User: Here is the target, a thioredoxin from an Oscillospiraceae bacterium: MTELTQKNYHAEVENSGIPVLIEFSANPTLPAELTEKYQDQCKFCRVDVSKQALFAKKFELVHLPTSILLHDGKIVQRISGKRSDAQWKKILNLD

And the starting binder, a nanobody: QVQLQESGGGLVQAGGSLRLSCAASGSIFSDDFNGWYRQAPGKQRELLASIFLVSLIEYADSVKDRFTISRDNAKNTVYLQINSLKPEDTAVYYCNSRVEVTDDYSIDYWGQGTQVTVSS

Predicted starting complex, target first:
Amino acid sequence: MTELTQKNYHAEVENSGIPVLIEFSANPTLPAELTEKYQDQCKFCRVDVSKQALFAKKFELVHLPTSILLHDGKIVQRISGKRSDAQWKKILNLD
Amino acid sequence: QVQLQESGGGLVQAGGSLRLSCAASGSIFSDDFNGWYRQAPGKQRELLASIFLVSLIEYADSVKDRFTISRDNAKNTVYLQINSLKPEDTAVYYCNSRVEVTDDYSIDYWGQGTQVTVSS
């Protein structure tokens, strides 16, 4: 899972050829097995809000944890709270 | 700049409660990130509860539903209510206020810590 900062955001997110899911949290919640199994279909990234406050502020978050799904650098969905593996598979259209 | 002082720790029996306080002096608390951490001997410092951008609260799974973070701006103090304490909660508890100055530079303010000891 890729740690995002303002410095690498363009390269990791805007240049991605697959959907990107960014978790904003101080405590990571995305299951490691999910992120490893489906890394070819979705790029899983994280912004640590305890270290990247100014960067995270730009996303106008309302809750934590919040995950943001992007396609072609555009936000398509905001997902508040922790989710199960099954819920993530449905949200991300993973089989 | 900001100076932080924790208080409210002590010895408590399992199942008990304590209210930890983190008072700031020299300046008011930063709005960026304020957190409570703990560190047991030989272990890494663990983030327990945080307030991001004044109002966005998050808890570690290990303490969810037992711990409550709050902030009192009038007293320039951040609190951690710690309930249903277990022996594994024994640690030094630290408060943190983090100010990100630039993308590459941030300032962490830490208190001295307050010992919490939970007996069985």

Where do they meet?

Model: The binder's three CDR loops and some framework residues cover target S25 to N27, V49 to K57 and L61 to P65, reaching K7 and K82. Numbering is sequential along each chain, not an antibody scheme. Every structure and binding change here is computed, with nothing measured in a lab.

User: Each round makes one swap in the parent sequence, the best binder so far. In CDR2, F52 packs against target V49, A53, A56 and L64. Is F to W at position 52 bad news for binding?

Model: Yes, the prediction is bad news. No reliable pose emerges, perhaps because the larger ring overfills this hydrophobic patch.

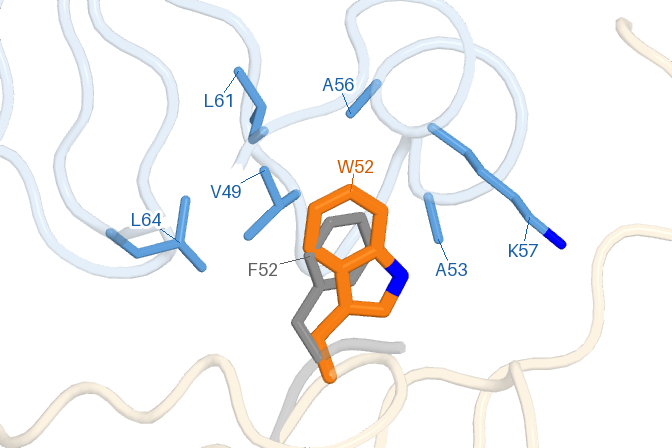
F to W at position 52 near target V49, A53, A56 and L64, with the old side chain gray, the new orange and the target blue. Each close-up shows one of several predicted models, with close polar atoms joined by dashes; the discussion ignores those that don't recur across predictions.

User: Binder L56 rests on target L61, V62 and L64. How does L to G at position 56 alter recognition?

Model: Predicted recognition worsens, and the placement becomes uncertain. Glycine has no side chain to cover those greasy residues, which is probably the cost.

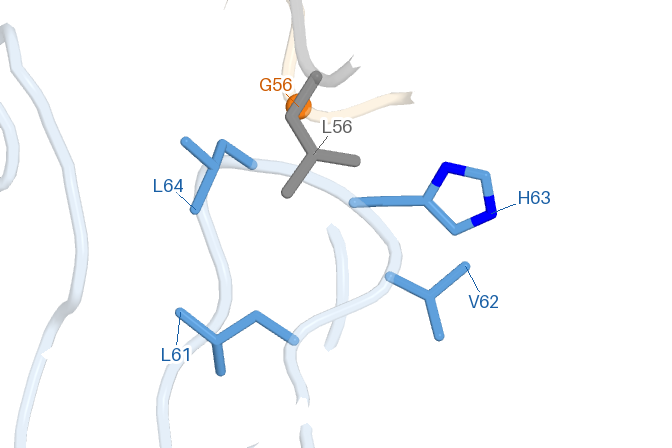
L to G at position 56, beside target L61, V62 and L64.

User: In CDR3, E100 touches target Q52 and L54 and hydrogen-bonds to the backbone of A53 and L54. Tell me whether E to L at position 100 affects binding.

Model: It seems to: modelled binding weakens, without a trustworthy pose. Leucine's side chain cannot make hydrogen bonds, a likely reason.

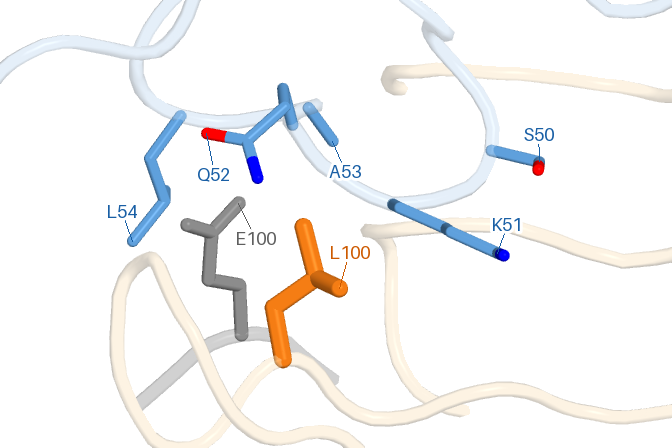
E to L at position 100, beside target Q52, A53 and L54.

User: In CDR1, F33 lies against target A26 and S50. Does F to R at position 33 enhance binding?

Model: No, it reduces predicted binding and leaves the pose unsettled. A flexible, charged chain presumably replaces a flat ring poorly.

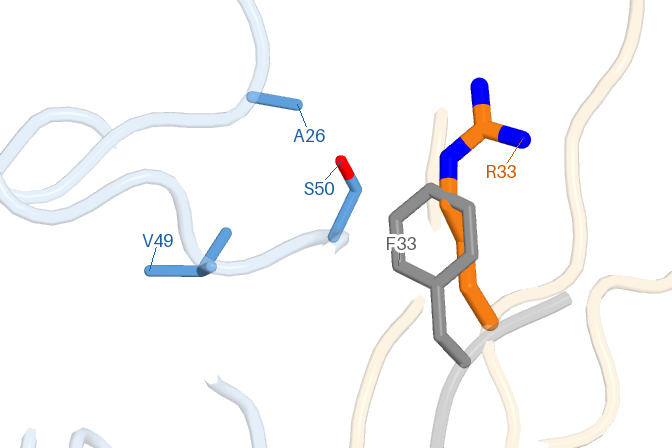
F to R at position 33, beside target A26 and S50.

User: Back to E100 and its bonds to the target backbone. Will the target be bound less tightly after E to Y at position 100?

Model: Yes, less tightly in the prediction, with no dependable arrangement. Tyrosine has a hydroxyl, but its bulky ring probably cannot position it for those bonds.

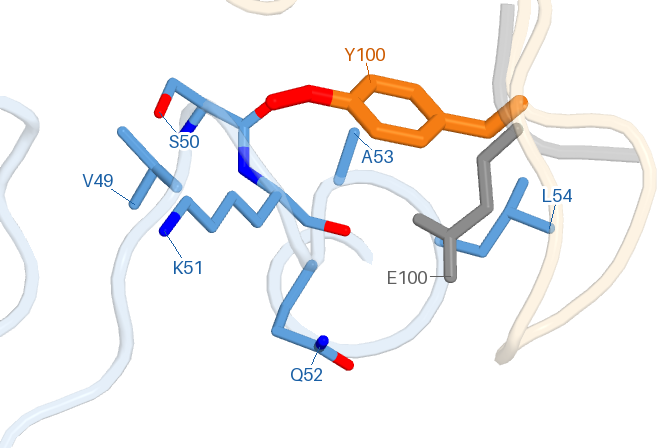
E to Y at position 100, beside target Q52, A53 and L54.

User: Binder I57 only grazes target L64. Is I to V at position 57 bad news?

Model: No, the prediction is neither good nor bad. Valine grazes it too, so the missing methyl seems unimportant. The parent sequence stays.

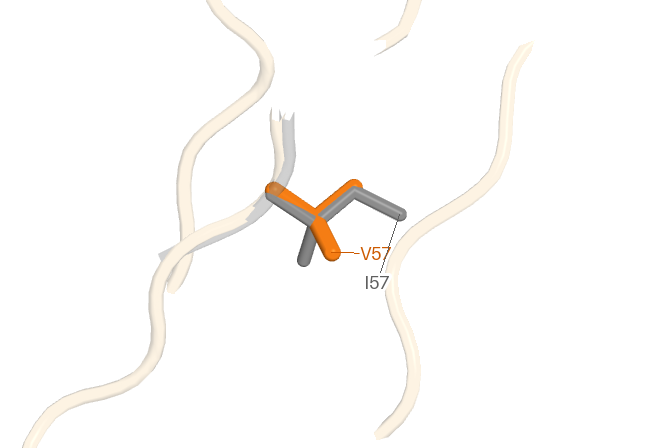
I to V at position 57, with no target residue close enough to draw.

User: The binder's S50 brushes target A26. How does S to T at position 50 alter recognition?

Model: Computed recognition worsens, and the pose is doubtful. So faint a contact hardly explains this, though the added methyl might crowd neighbouring side chains.

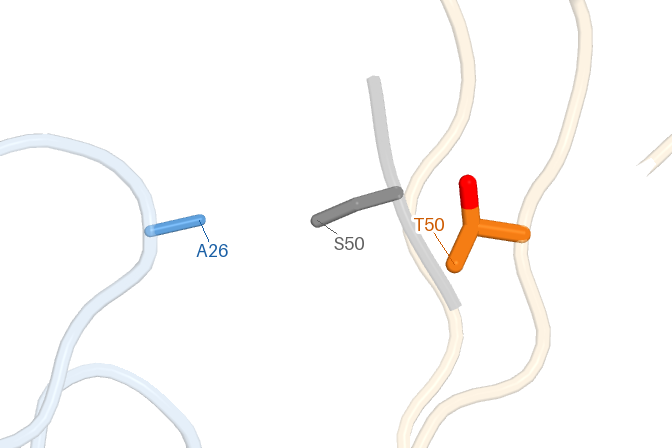
S to T at position 50, beside target A26.

User: Returning to binder L56, on target L61, V62 and L64, tell me whether L to A at position 56 affects binding.

Model: It seems to: predicted binding weakens, with no convincing placement. Alanine, like glycine, appears too short to reach across the patch.

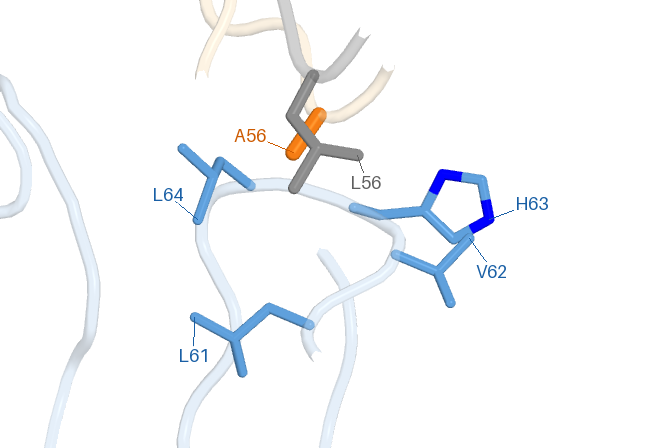
L to A at position 56, beside target L61, V62 and L64.

User: Binder Y59 scarcely meets target N27. Does Y to I at position 59 enhance binding?

Model: Yes, it enhances predicted binding and joins the parent sequence. I59 has no consistent target contact, but framework L47 now packs against target N27, so the benefit may be indirect.

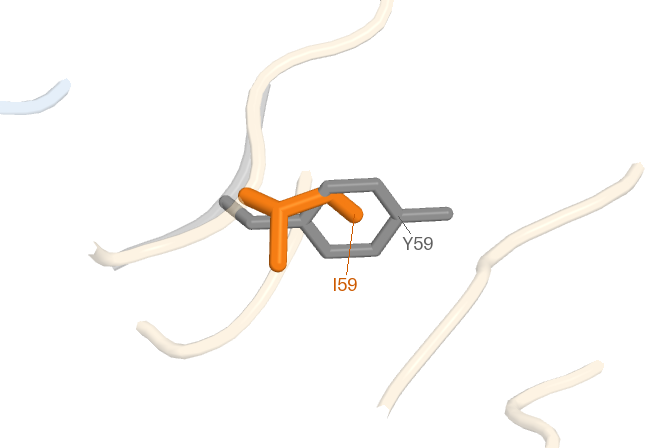
Y to I at position 59, with no target residue close enough to draw.

User: Binder E58 contacts target S25, A26 and L64, hydrogen-bonding to the backbone of A26 and N27 in the starting design. Will the target be bound less tightly after E to Y at position 58?

Model: Yes, far less tightly by prediction, and no credible pose remains. The ring likely adds too much bulk while removing the carboxylate that holds this target loop.

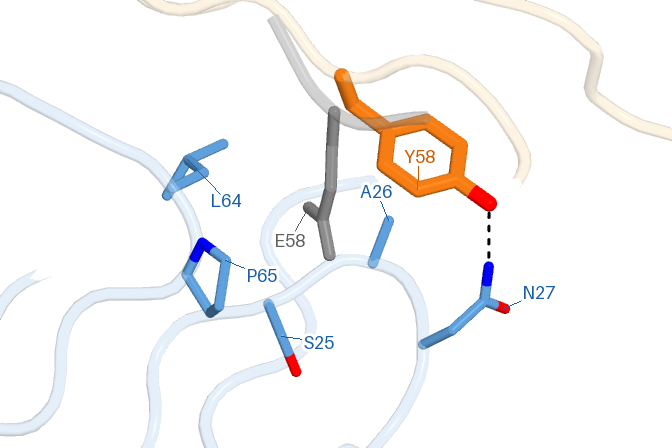
E to Y at position 58, beside target S25, A26, N27 and L64.

User: In this parent sequence, I57 still skims target L64. Is I to V at position 57 bad news here?

Model: No, predicted binding is again about the same, and the swap is left out. The contact stays marginal, which probably explains the tolerance.

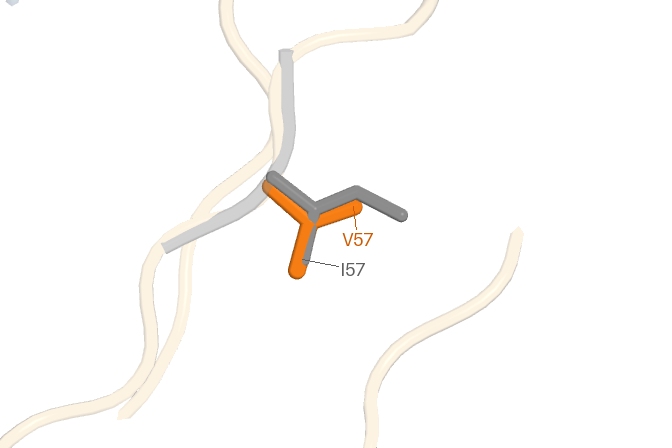
I to V at position 57, with no target residue within drawing range.

User: In CDR3, D103 just reaches target Q6 and L54. How does D to E at position 103 alter recognition?

Model: Modelled recognition improves, and the swap is kept. E103 packs against target Q6 and hydrogen-bonds to it, apparently because one more methylene carries the same charge farther.

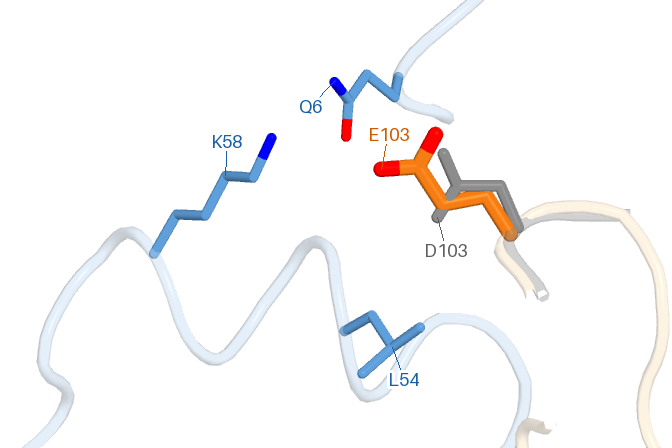
D to E at position 103, beside target Q6, L54 and K58.

User: Binder F33 sits on target A26 and S50. Tell me whether F to L at position 33 affects binding.

Model: It seems to: predicted binding weakens greatly, with no secure pose. Since both leucine and arginine fall short, the ring's shape probably matters beyond hydrophobicity.

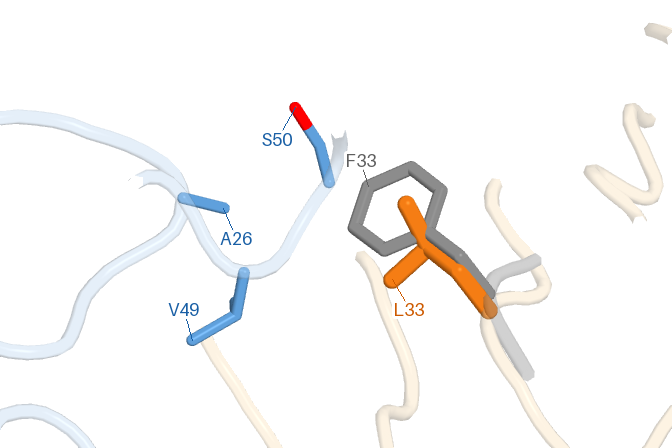
F to L at position 33, beside target A26, V49 and S50.

User: Binder L53 leans on target K57. Does L to I at position 53 enhance binding?

Model: No, it sharply reduces predicted binding. Isoleucine still leans on target K57, so the contacts don't explain it; branching nearer the backbone might strain CDR2.

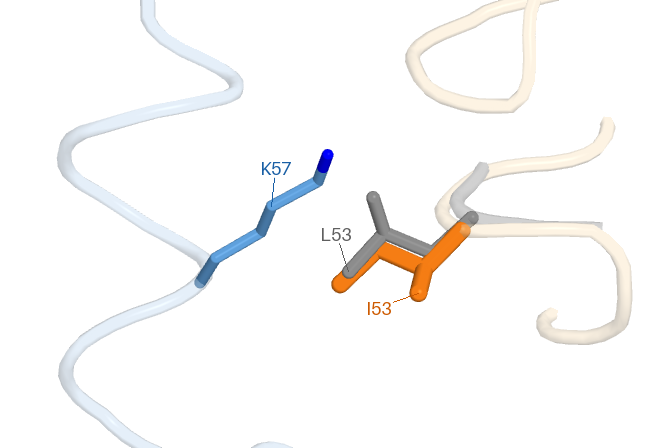
L to I at position 53, beside target K57.

User: Binder E100 now touches target Q52, A53 and L54, bonding to the backbone of the last two. Will the target be bound less tightly after E to Q at position 100?

Model: No, much more tightly in the prediction, so Q100 enters the parent sequence. It keeps both backbone bonds and adds one to target K51, although binder R98 stops packing against that lysine. The likely advantage is an amide that donates as well as accepts hydrogen bonds, in a glutamate-like shape that leucine and tyrosine lack.

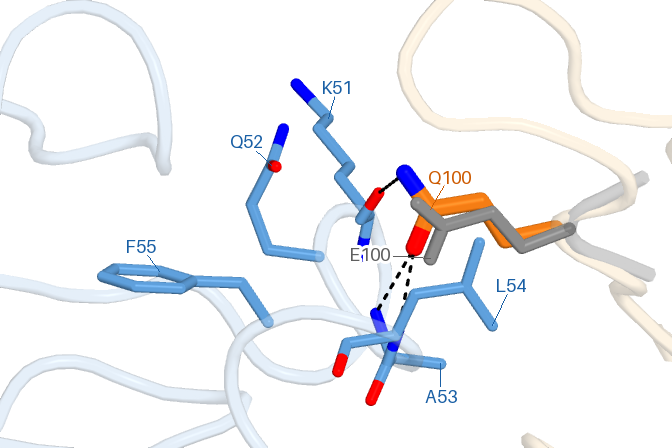
E to Q at position 100, beside target K51, Q52, A53 and L54.

User: Binder F52 covers target V49, A53, A56 and L64. Is F to L at position 52 bad news?

Model: Yes, bad news for predicted binding. Leucine loses target A56. Binder L56 gains target H63 and binder E58 regains its bond to the N27 backbone, but binder D32 loses a salt bridge to target K57, and L47 leaves N27. With tryptophan also worse, phenylalanine seems the best-fitting size.

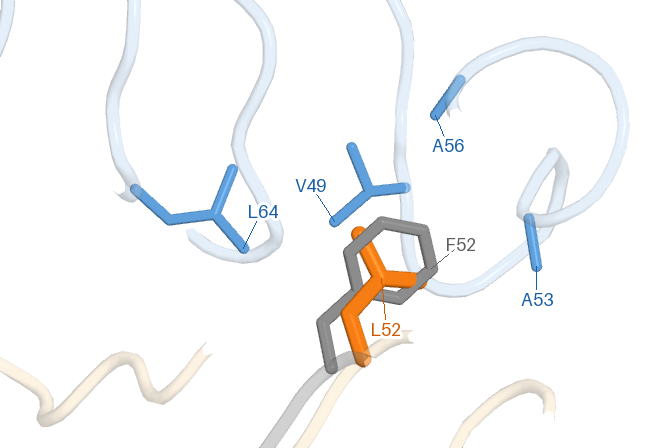
F to L at position 52, beside target V49, A53, A56 and L64.

User: Binder I57 remains at the fringe of target L64. How does I to L at position 57 alter recognition?

Model: Predicted recognition is essentially unchanged, and the parent sequence stands. Leucine touches just as lightly, suggesting this side chain contributes little directly.

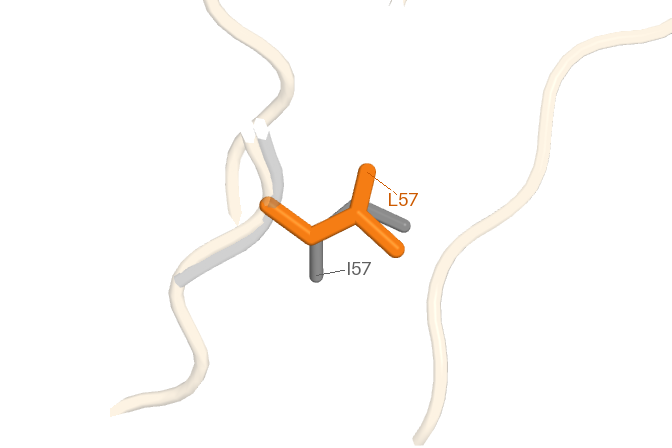
I to L at position 57, with no target residue near enough to show.

User: With Q100 in place, binder F33 still meets target A26 and S50. Tell me whether F to L at position 33 affects binding now.

Model: It seems to: modelled binding again weakens greatly, and the pose is unreliable. The gain in CDR3 apparently cannot make up for the missing ring.

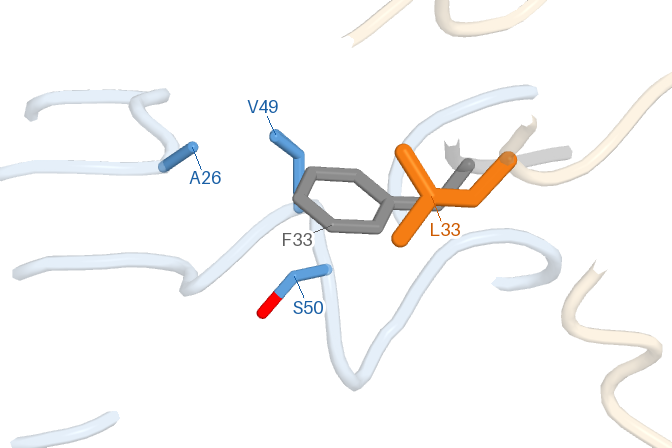
F to L at position 33, near target A26, V49 and S50.

User: Which design comes out best?

Model: The one carrying Y to I at position 59, D to E at position 103 and E to Q at position 100. It is predicted to bind far better than the start, with a confidently modelled interface: QVQLQESGGGLVQAGGSLRLSCAASGSIFSDDFNGWYRQAPGKQRELLASIFLVSLIEIADSVKDRFTISRDNAKNTVYLQINSLKPEDTAVYYCNSRVQVTEDYSIDYWGQGTQVTVSS

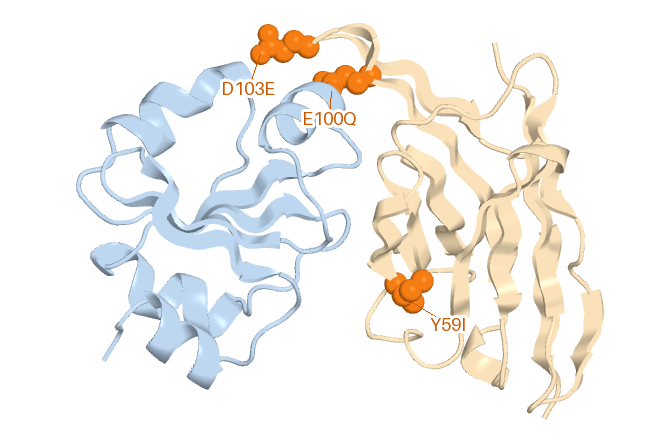
The final complex, with the target pale blue, the binder pale orange and the changed side chains as orange spheres.

User: What does this target want from a binder?

Model: The predictions favor a closely fitted hydrophobic core: binder F52 on target V49, A53, A56 and L64, binder L56 on target L61, V62 and L64, binder F33 on target A26 and S50, and binder L53 on target K57.

Around it, they favor slender polar side chains: glutamate at 58 and glutamine at 100 to bond with target backbone, and glutamate at 103 to reach target Q6. Binder D32, D61 and D104 form modelled salt bridges with target K57, K82 and K7, though no swap tests them. Isoleucine is preferred to tyrosine at 59, and 57 tolerates valine or leucine.

The swaps to avoid, by these predictions, are resizing binder 52, shortening 56, removing the ring at 33, beta-branching at 50 or 53, tyrosine at 58 or 100, and leucine at 100.